User: The target is a DNA-binding protein from Bacillales, possibly a single domain of it: MYPLGSENNPIMIKVRTRAQAEKIATICNEYDFYYIISLELNEDLTDLKKAIKGRTRPIDIYDTCACNSGKKYKFCCVNKEIELNI

The starting nanobody, numbered sequentially along its chain, is: EVQLVESGGGVVQPGGSLRLSCAASGFSVSTYYLYWYRQAAGIERELIASIKIDGTTDYVDSVKGRFTISRDNSENTMYLQMNSLRAEDTGLYYCAATPSNVYSVDRRMELYWGQGTLVTVSS

This is the structural model for those sequences.
Amino acid sequence: MYPLGSENNPIMIKVRTRAQAEKIATICNEYDFYYIISLELNEDLTDLKKAIKGRTRPIDIYDTCACNSGKKYKFCCVNKEIELNI
Amino acid sequence: EVQLVESGGGVVQPGGSLRLSCAASGFSVSTYYLYWYRQAAGIERELIASIKIDGTTDYVDSVKGRFTISRDNSENTMYLQMNSLRAEDTGLYYCAATPSNVYSVDRRMELYWGQGTLVTVSS
Repeated sequence: MYPLGSENNPIMIKVRTRAQAEKIATICNEYDFYYIISLELNEDLTDLKKAIKGRTRPIDIYDTCACNSGKKYKFCCVNKEIELNI
Repeated sequence: EVQLVESGGGVVQPGGSLRLSCAASGFSVSTYYLYWYRQAAGIERELIASIKIDGTTDYVDSVKGRFTISRDNSENTMYLQMNSLRAEDTGLYYCAATPSNVYSVDRRMELYWGQGTLVTVSS
């Protein structure tokens, strides 16, 4: 099974406007994700958020969190939803 | 050359009806994804209705049950029937069309627009 965002498993994304699609494509390019974005009334960013979290999650969830809270990742960001300003 | 021309906008009282038309040239309405967007003053355009190539329709919740998107292949025209109009429906209405509703790493979406038709709902 290929990783999400790889060439053989592109991230499937639904947005409502072309401007949103361009913003999402920019985000995906920064992470080197492969993606397919469609114009749909029902927005769906779920898989993109999972893929971003997978890239930023530390190997050991007890490592210090990168958010500068001073807390371990498990007690700070492990359940934090990724926010995308689109 | 692909062109879209909207018509049918106007001034109407709350509870009234309007039918917008989007006449297409340079392509067949049966082979493109078709959309209606609207734009209120100071707000970005919002997608409100769609009809896919296979004829499947969809609507944003705020217009569901009041608006009907349709197309007529013989007239090469898309329509938006707007019933039970409200003040919040006031805005500039655009039709849009694309042969492919997908944007990917190596393909950009071609989205064609009309010039817009103004709908004003006021008492």

Model: The structures and binding effects here are computed predictions, so experiments might show something different.

User: What happens with S50I and D58L in the binder's CDR2?

Model: The starting design, our initial template, has no reliable pose on the target, so neither residue has known contacts. The variant is inferior by the score. Swapping two polar side chains for hydrophobic ones leaves the placement uncertain, with no contacts to explain the drop.

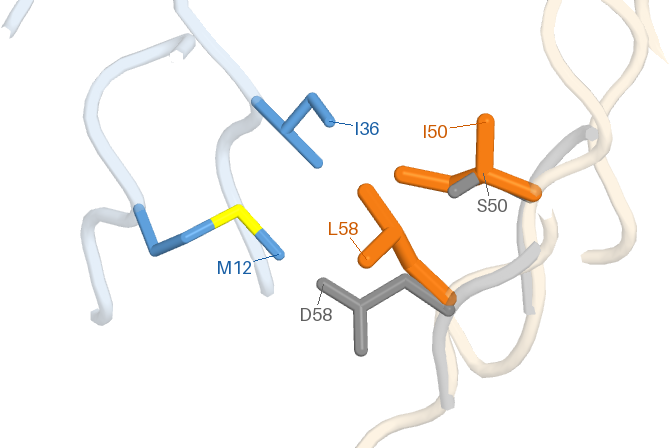
S50I and D58L near target M12 and I36, with the old binder overlaid on the new pose, old side chains gray, new ones orange and target residues blue. In every panel, a dashed line is a polar contact in that particular model; the text follows the consensus of the predictions, so the two can differ.

User: And Y103E, in CDR3?

Model: The partners of binder Y103 cannot be assigned in this template. By the score, glutamate is inferior. An aromatic ring gives way to a negative charge, but the pose remains unsettled and the cause unclear.

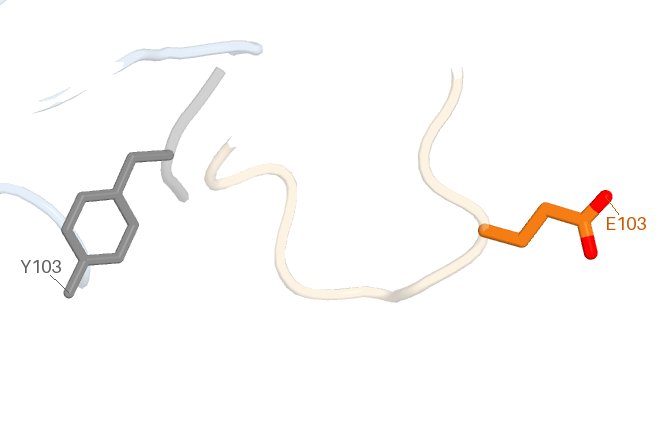
Y103E, with the old binder overlaid on the new pose and no target residue near enough to draw.

User: How about N101S in the same loop?

Model: Binder N101 also has no dependable contacts. Shortening it to serine gives a variant that is inferior by the score, again without a trustworthy structure to show why.

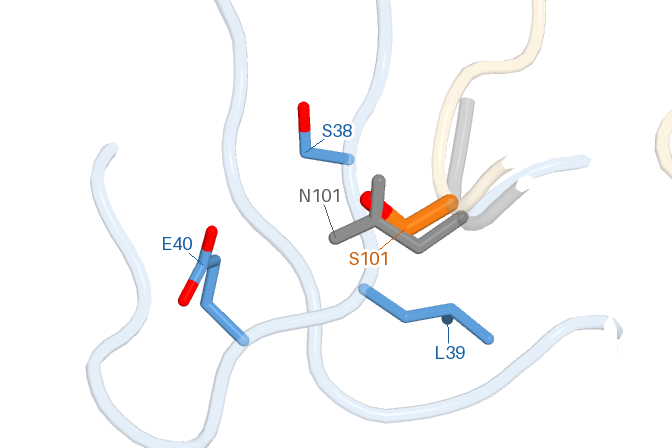
N101S beside target S38, L39 and E40.

User: What do Y103F and S104I do together?

Model: Both changes remove a hydroxyl from CDR3 residues whose partners are unresolved. The pair is inferior by the score. The more hydrophobic loop finds no clear placement, and the two effects cannot be separated.

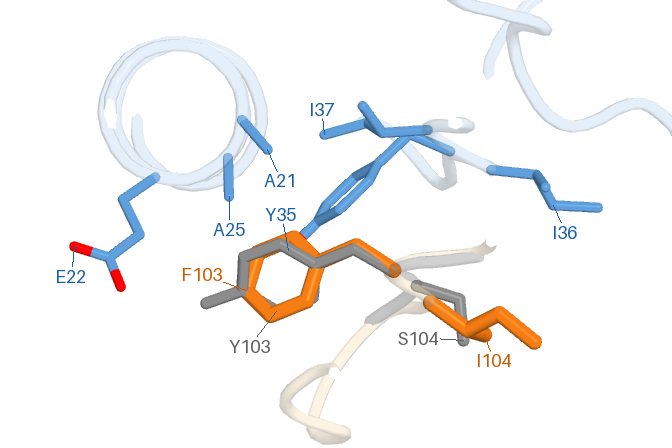
Y103F and S104I among target A21, E22, A25 and Y35 to I37.

User: And Y103Q with V105Y?

Model: Neither old residue has established contacts. This variant, which effectively moves a tyrosine two places along CDR3, is also inferior by the score. Its pose is too doubtful to suggest a reason.

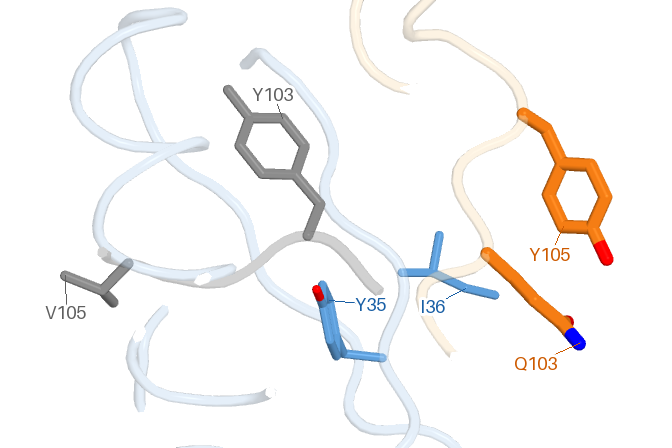
Y103Q and V105Y near target Y35 and I36, with the old binder overlaid on the new pose.

User: What about Y59I in CDR2?

Model: What binder Y59 touches is unknown at this point. Isoleucine is about level with it by the score, and the pose stays undefined. The change is not kept.

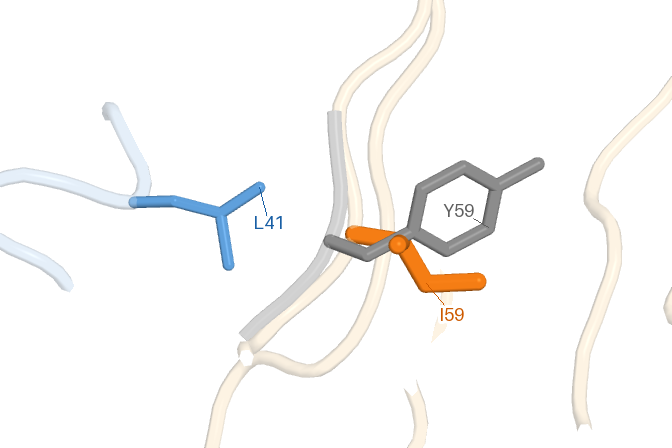
Y59I beside target L41.

User: And D58T, next door?

Model: Binder D58 has no assignable partner. Replacing its charge with a small neutral side chain leaves the score essentially unchanged. No reliable pose emerges, and the starting design remains the template.

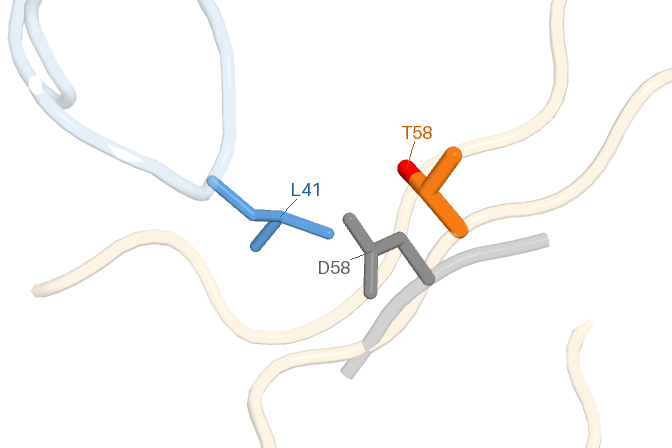
D58T beside target L41.

User: How does V105R in CDR3 fare?

Model: Binder V105 is a short hydrophobic residue with unresolved contacts. The variant is superior by the score and becomes the template. A credible pose now appears, in which R105 forms a salt bridge with target D32, hydrogen bonds to the backbone of target D32 and F33, and lies against target Y34 and Y35. Arginine probably suits this spot because its long stem can rest on aromatic rings while its charged tip reaches the acid and backbone oxygens.

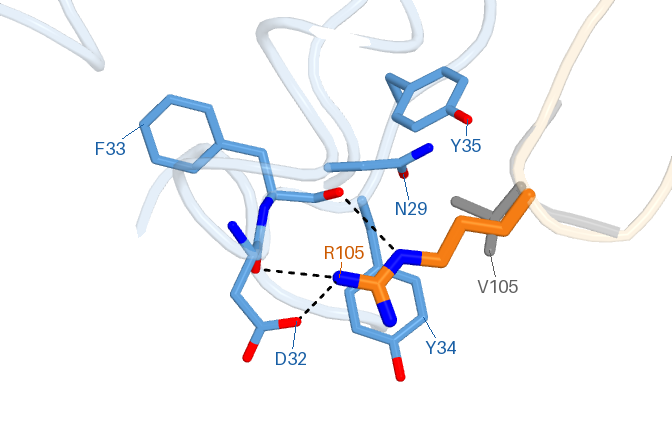
V105R with target N29, D32, F33, Y34 and Y35.

User: What about M109Y, further along CDR3?

Model: Binder M109 rests against target L39. Tyrosine is far inferior by the score, so methionine stays. The binder can no longer be placed reliably, perhaps because a rigid ring cannot fit where the flexible chain does.

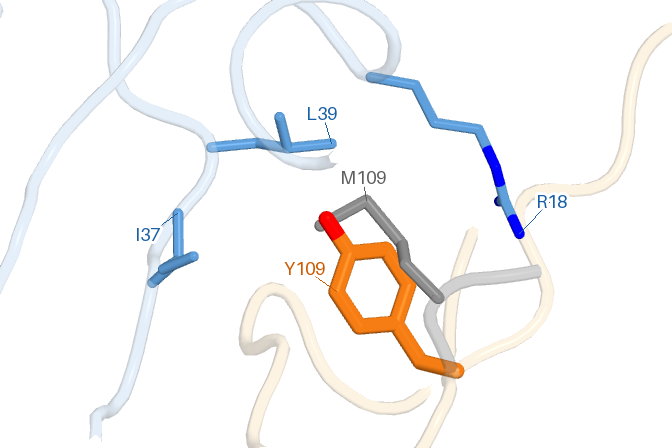
M109Y near target R18, I37 and L39.

User: And N101F with V102I, also in CDR3?

Model: Binder N101 shares a backbone hydrogen bond with target L39, and binder V102 touches target I36. By the score this variant is far superior, and both changes join R105 in the template.

F101 now covers target I36, while I102 contacts target I37 and L39 and forms a backbone hydrogen bond with that I37. Binder Y103 gains a hydrogen bond to target E22, binder S104 meets target I36, and binder R105 pairs its backbone with that of target Y35. The bond from R105 to target F33 is lost, as is the contact between binder M109 and target L39. The loop seems to settle more fully along the target strand, combining backbone pairing with hydrophobic cover, though this comparison credits neither change alone.

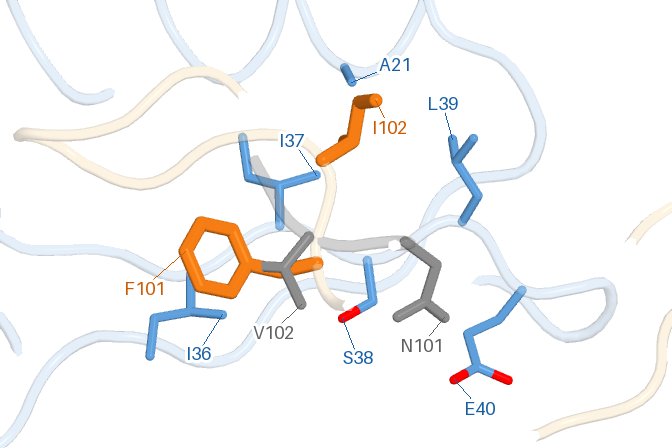
N101F and V102I with target A21 and I36 to E40.

User: What happens with Y103S and R105K?

Model: Binder Y103 lies against target R18, A21, E22 and I37, hydrogen bonding to E22 and pairing backbones with I37. Binder R105 engages target D32, Y34 and Y35. The variant is far inferior by the score and has no dependable pose. Serine probably leaves the ring's space empty, and lysine keeps the charge without arginine's spread of hydrogen bond donors. Either or both could be responsible.

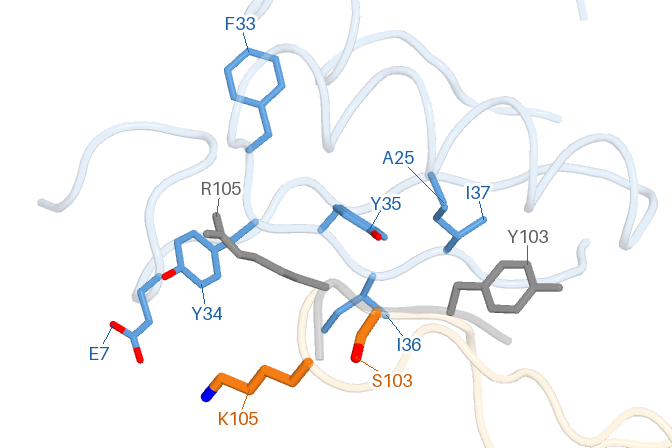
Y103S and R105K near target E7, A25 and F33 to I37.

User: And methionine at two CDR3 positions, I102M and R105M?

Model: Binder I102 sits against target I37 and L39, and R105 supplies the salt bridge to target D32. This pair is inferior by the score, and by a wide margin, with the placement becoming uncertain. Methionine cannot form that salt bridge, a plausible cause, although losing isoleucine's branched shape may also matter.

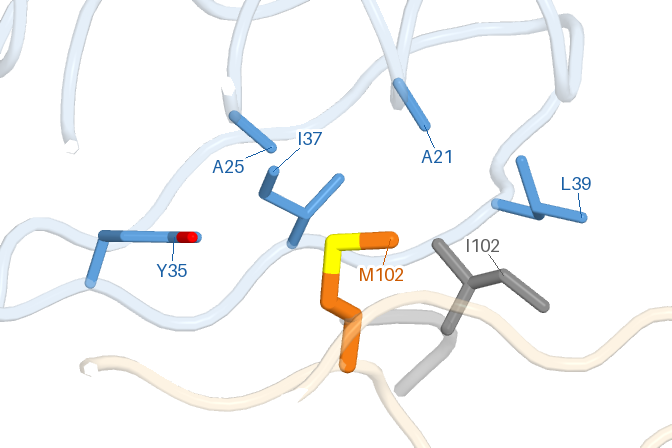
I102M among target A21, A25, Y35, I37 and L39.

User: What about Y35L in the binder's CDR1?

Model: Binder Y35 touches target L39 and hydrogen bonds to its backbone. Leucine proves far inferior by the score, and no clear pose remains. It is shorter and has no hydroxyl, which suggests that this position needs tyrosine's reach, its hydrogen bond or both.

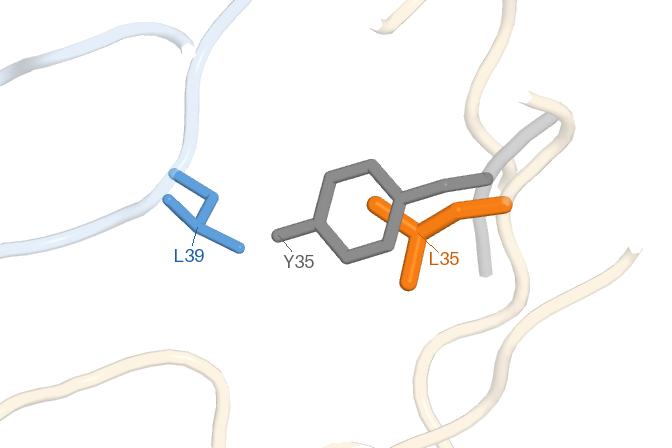
Binder Y35L beside target L39.

User: How do D58F and Y59H in CDR2 compare with the template?

Model: Binder D58 now contacts target L41 and hydrogen bonds to target N42, while binder Y59 only grazes that L41. The variant is far inferior by the score. Its contacts cannot be read reliably, but phenylalanine adds bulk and cannot make aspartate's side-chain hydrogen bond. That may explain the loss, though histidine could contribute.

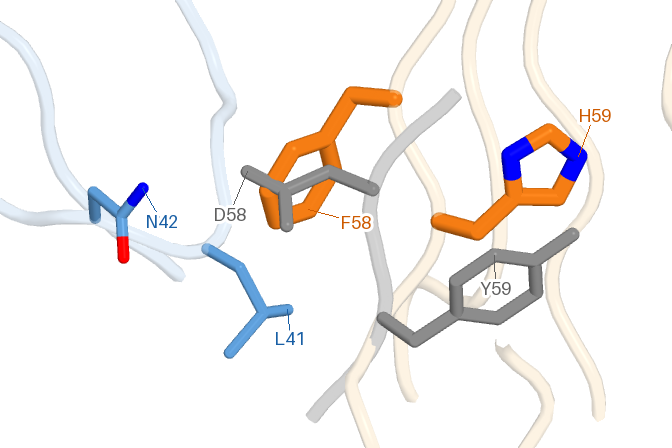
D58F and Y59H beside target L41 and N42.

User: What about F101N and R105V, which restore two starting residues?

Model: Binder F101 covers target I36, and R105 spans target D32, Y34 and Y35. By the score, the double reversal is far inferior. V105 still touches target Y34 and Y35, but the bonds to target D32 and the backbone pairing with target Y35 disappear. N101 bonds to the backbone of target L39 again, and binder M109 returns to that leucine. Binder I102 slips from target I37 and L39 to I36 and S38, losing its backbone bond. Since V102I is the only change left from the start, it appears unable to hold the template's loop arrangement alone.

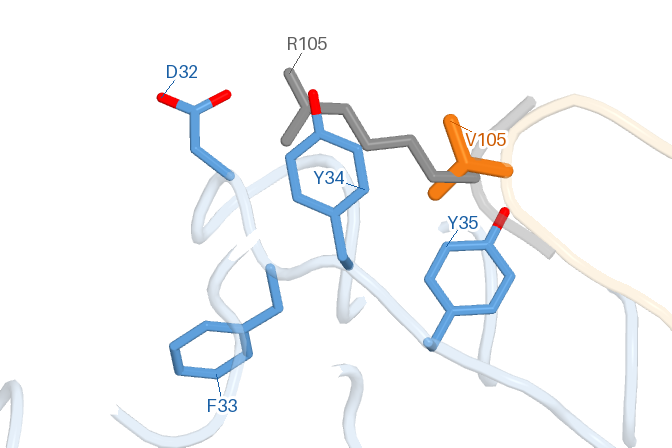
R105V with target D32, F33, Y34 and Y35.

User: And Y103L with R105Y?

Model: Binder Y103 links the target's helix, around E22, to its strand at I37, while R105 pairs with target D32. The result is far inferior by the score, with no trustworthy placement. Leucine cannot make tyrosine's side-chain hydrogen bond, and tyrosine lacks arginine's charge, so bulk at both sites is probably not enough.

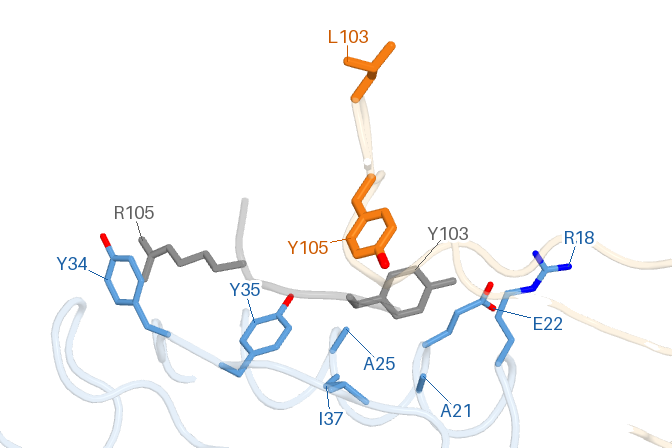
Y103L and R105Y overlaid on the earlier design's pose, near target R18, A21, E22, Y34, Y35 and I37.

User: What does F101M do by itself?

Model: The ring of binder F101 rests on target I36. Methionine is far inferior by the score, so the template keeps phenylalanine. The pose becomes uncertain even though the side chain stays hydrophobic, suggesting that a flat, rigid ring covers the isoleucine or shapes the loop better than a flexible chain.

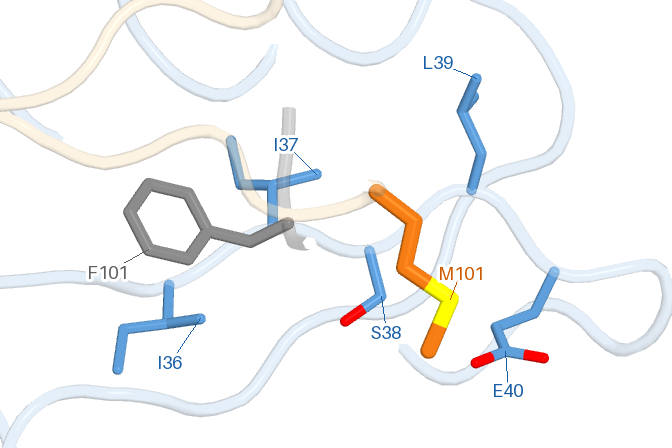
F101M along target I36 to E40.

User: And Y33N in CDR1 with Y59V in CDR2?

Model: Binder Y33 makes no consistent contact with the target, and Y59 just brushes target L41. The variant is superior by the score and becomes the template. N33 likewise has no regular partner and V59 stays at the fringe of target L41, while binder I102 gains a contact with target R18. A subtle shift of the loops is possible, but the changed residues' own contacts do not explain the gain.

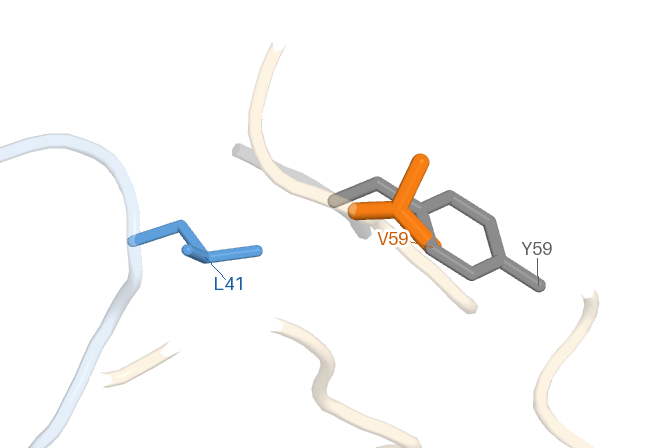
Y59V beside target L41.

User: Which design is best overall?

Model: It is this template, carrying Y33N, Y59V, N101F, V102I and V105R: EVQLVESGGGVVQPGGSLRLSCAASGFSVSTYNLYWYRQAAGIERELIASIKIDGTTDVVDSVKGRFTISRDNSENTMYLQMNSLRAEDTGLYYCAATPSFIYSRDRRMELYWGQGTLVTVSS

It is far superior to the starting design by the score, and its interface is predicted with moderate confidence.

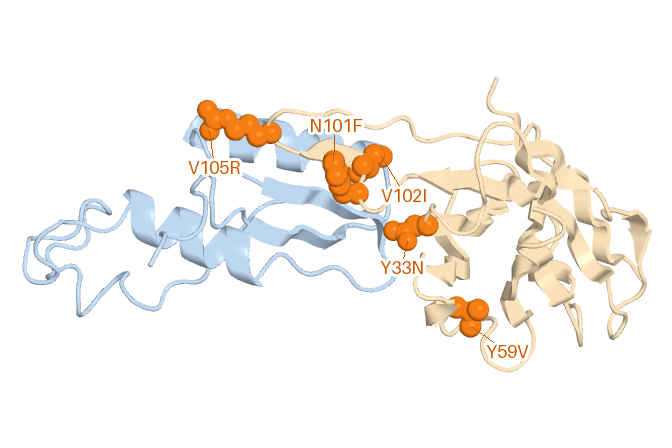
The whole final complex, with the target pale blue, the binder pale orange and side chains that differ from the start as orange spheres.

User: What does this target want from a binder?

Model: The predictions favor a CDR3 that runs along the target strand from Y35 to L39, pairing with its backbone and covering its hydrophobic side chains. On the binder, that means an aromatic ring at 101 over target I36, a branched hydrophobic residue at 102 against target I37 and L39, tyrosine at 103 reaching target E22, and arginine at 105 joining target D32 to the aromatic patch beside it. Single changes support F101 and R105 most directly, while I102 is only ever compared alongside other changes.

Around that core, the predictions favor keeping binder Y35 against target L39 and, more tentatively, a small hydrogen bonding residue at 58 near target N42. Binder K52 forms a salt bridge with target E40, framework Y37 and L47 meet target R16, and binder L111 touches target R18 and L39, though no variant tests these. Binder positions 33 and 59 contribute little direct contact and accept smaller residues together.

The predictions disfavor methionine at binder 101, leucine at binder 35, tyrosine at binder 109 in the template where it is tried, and combinations that strip away the polar contacts to target E22, D32 or N42.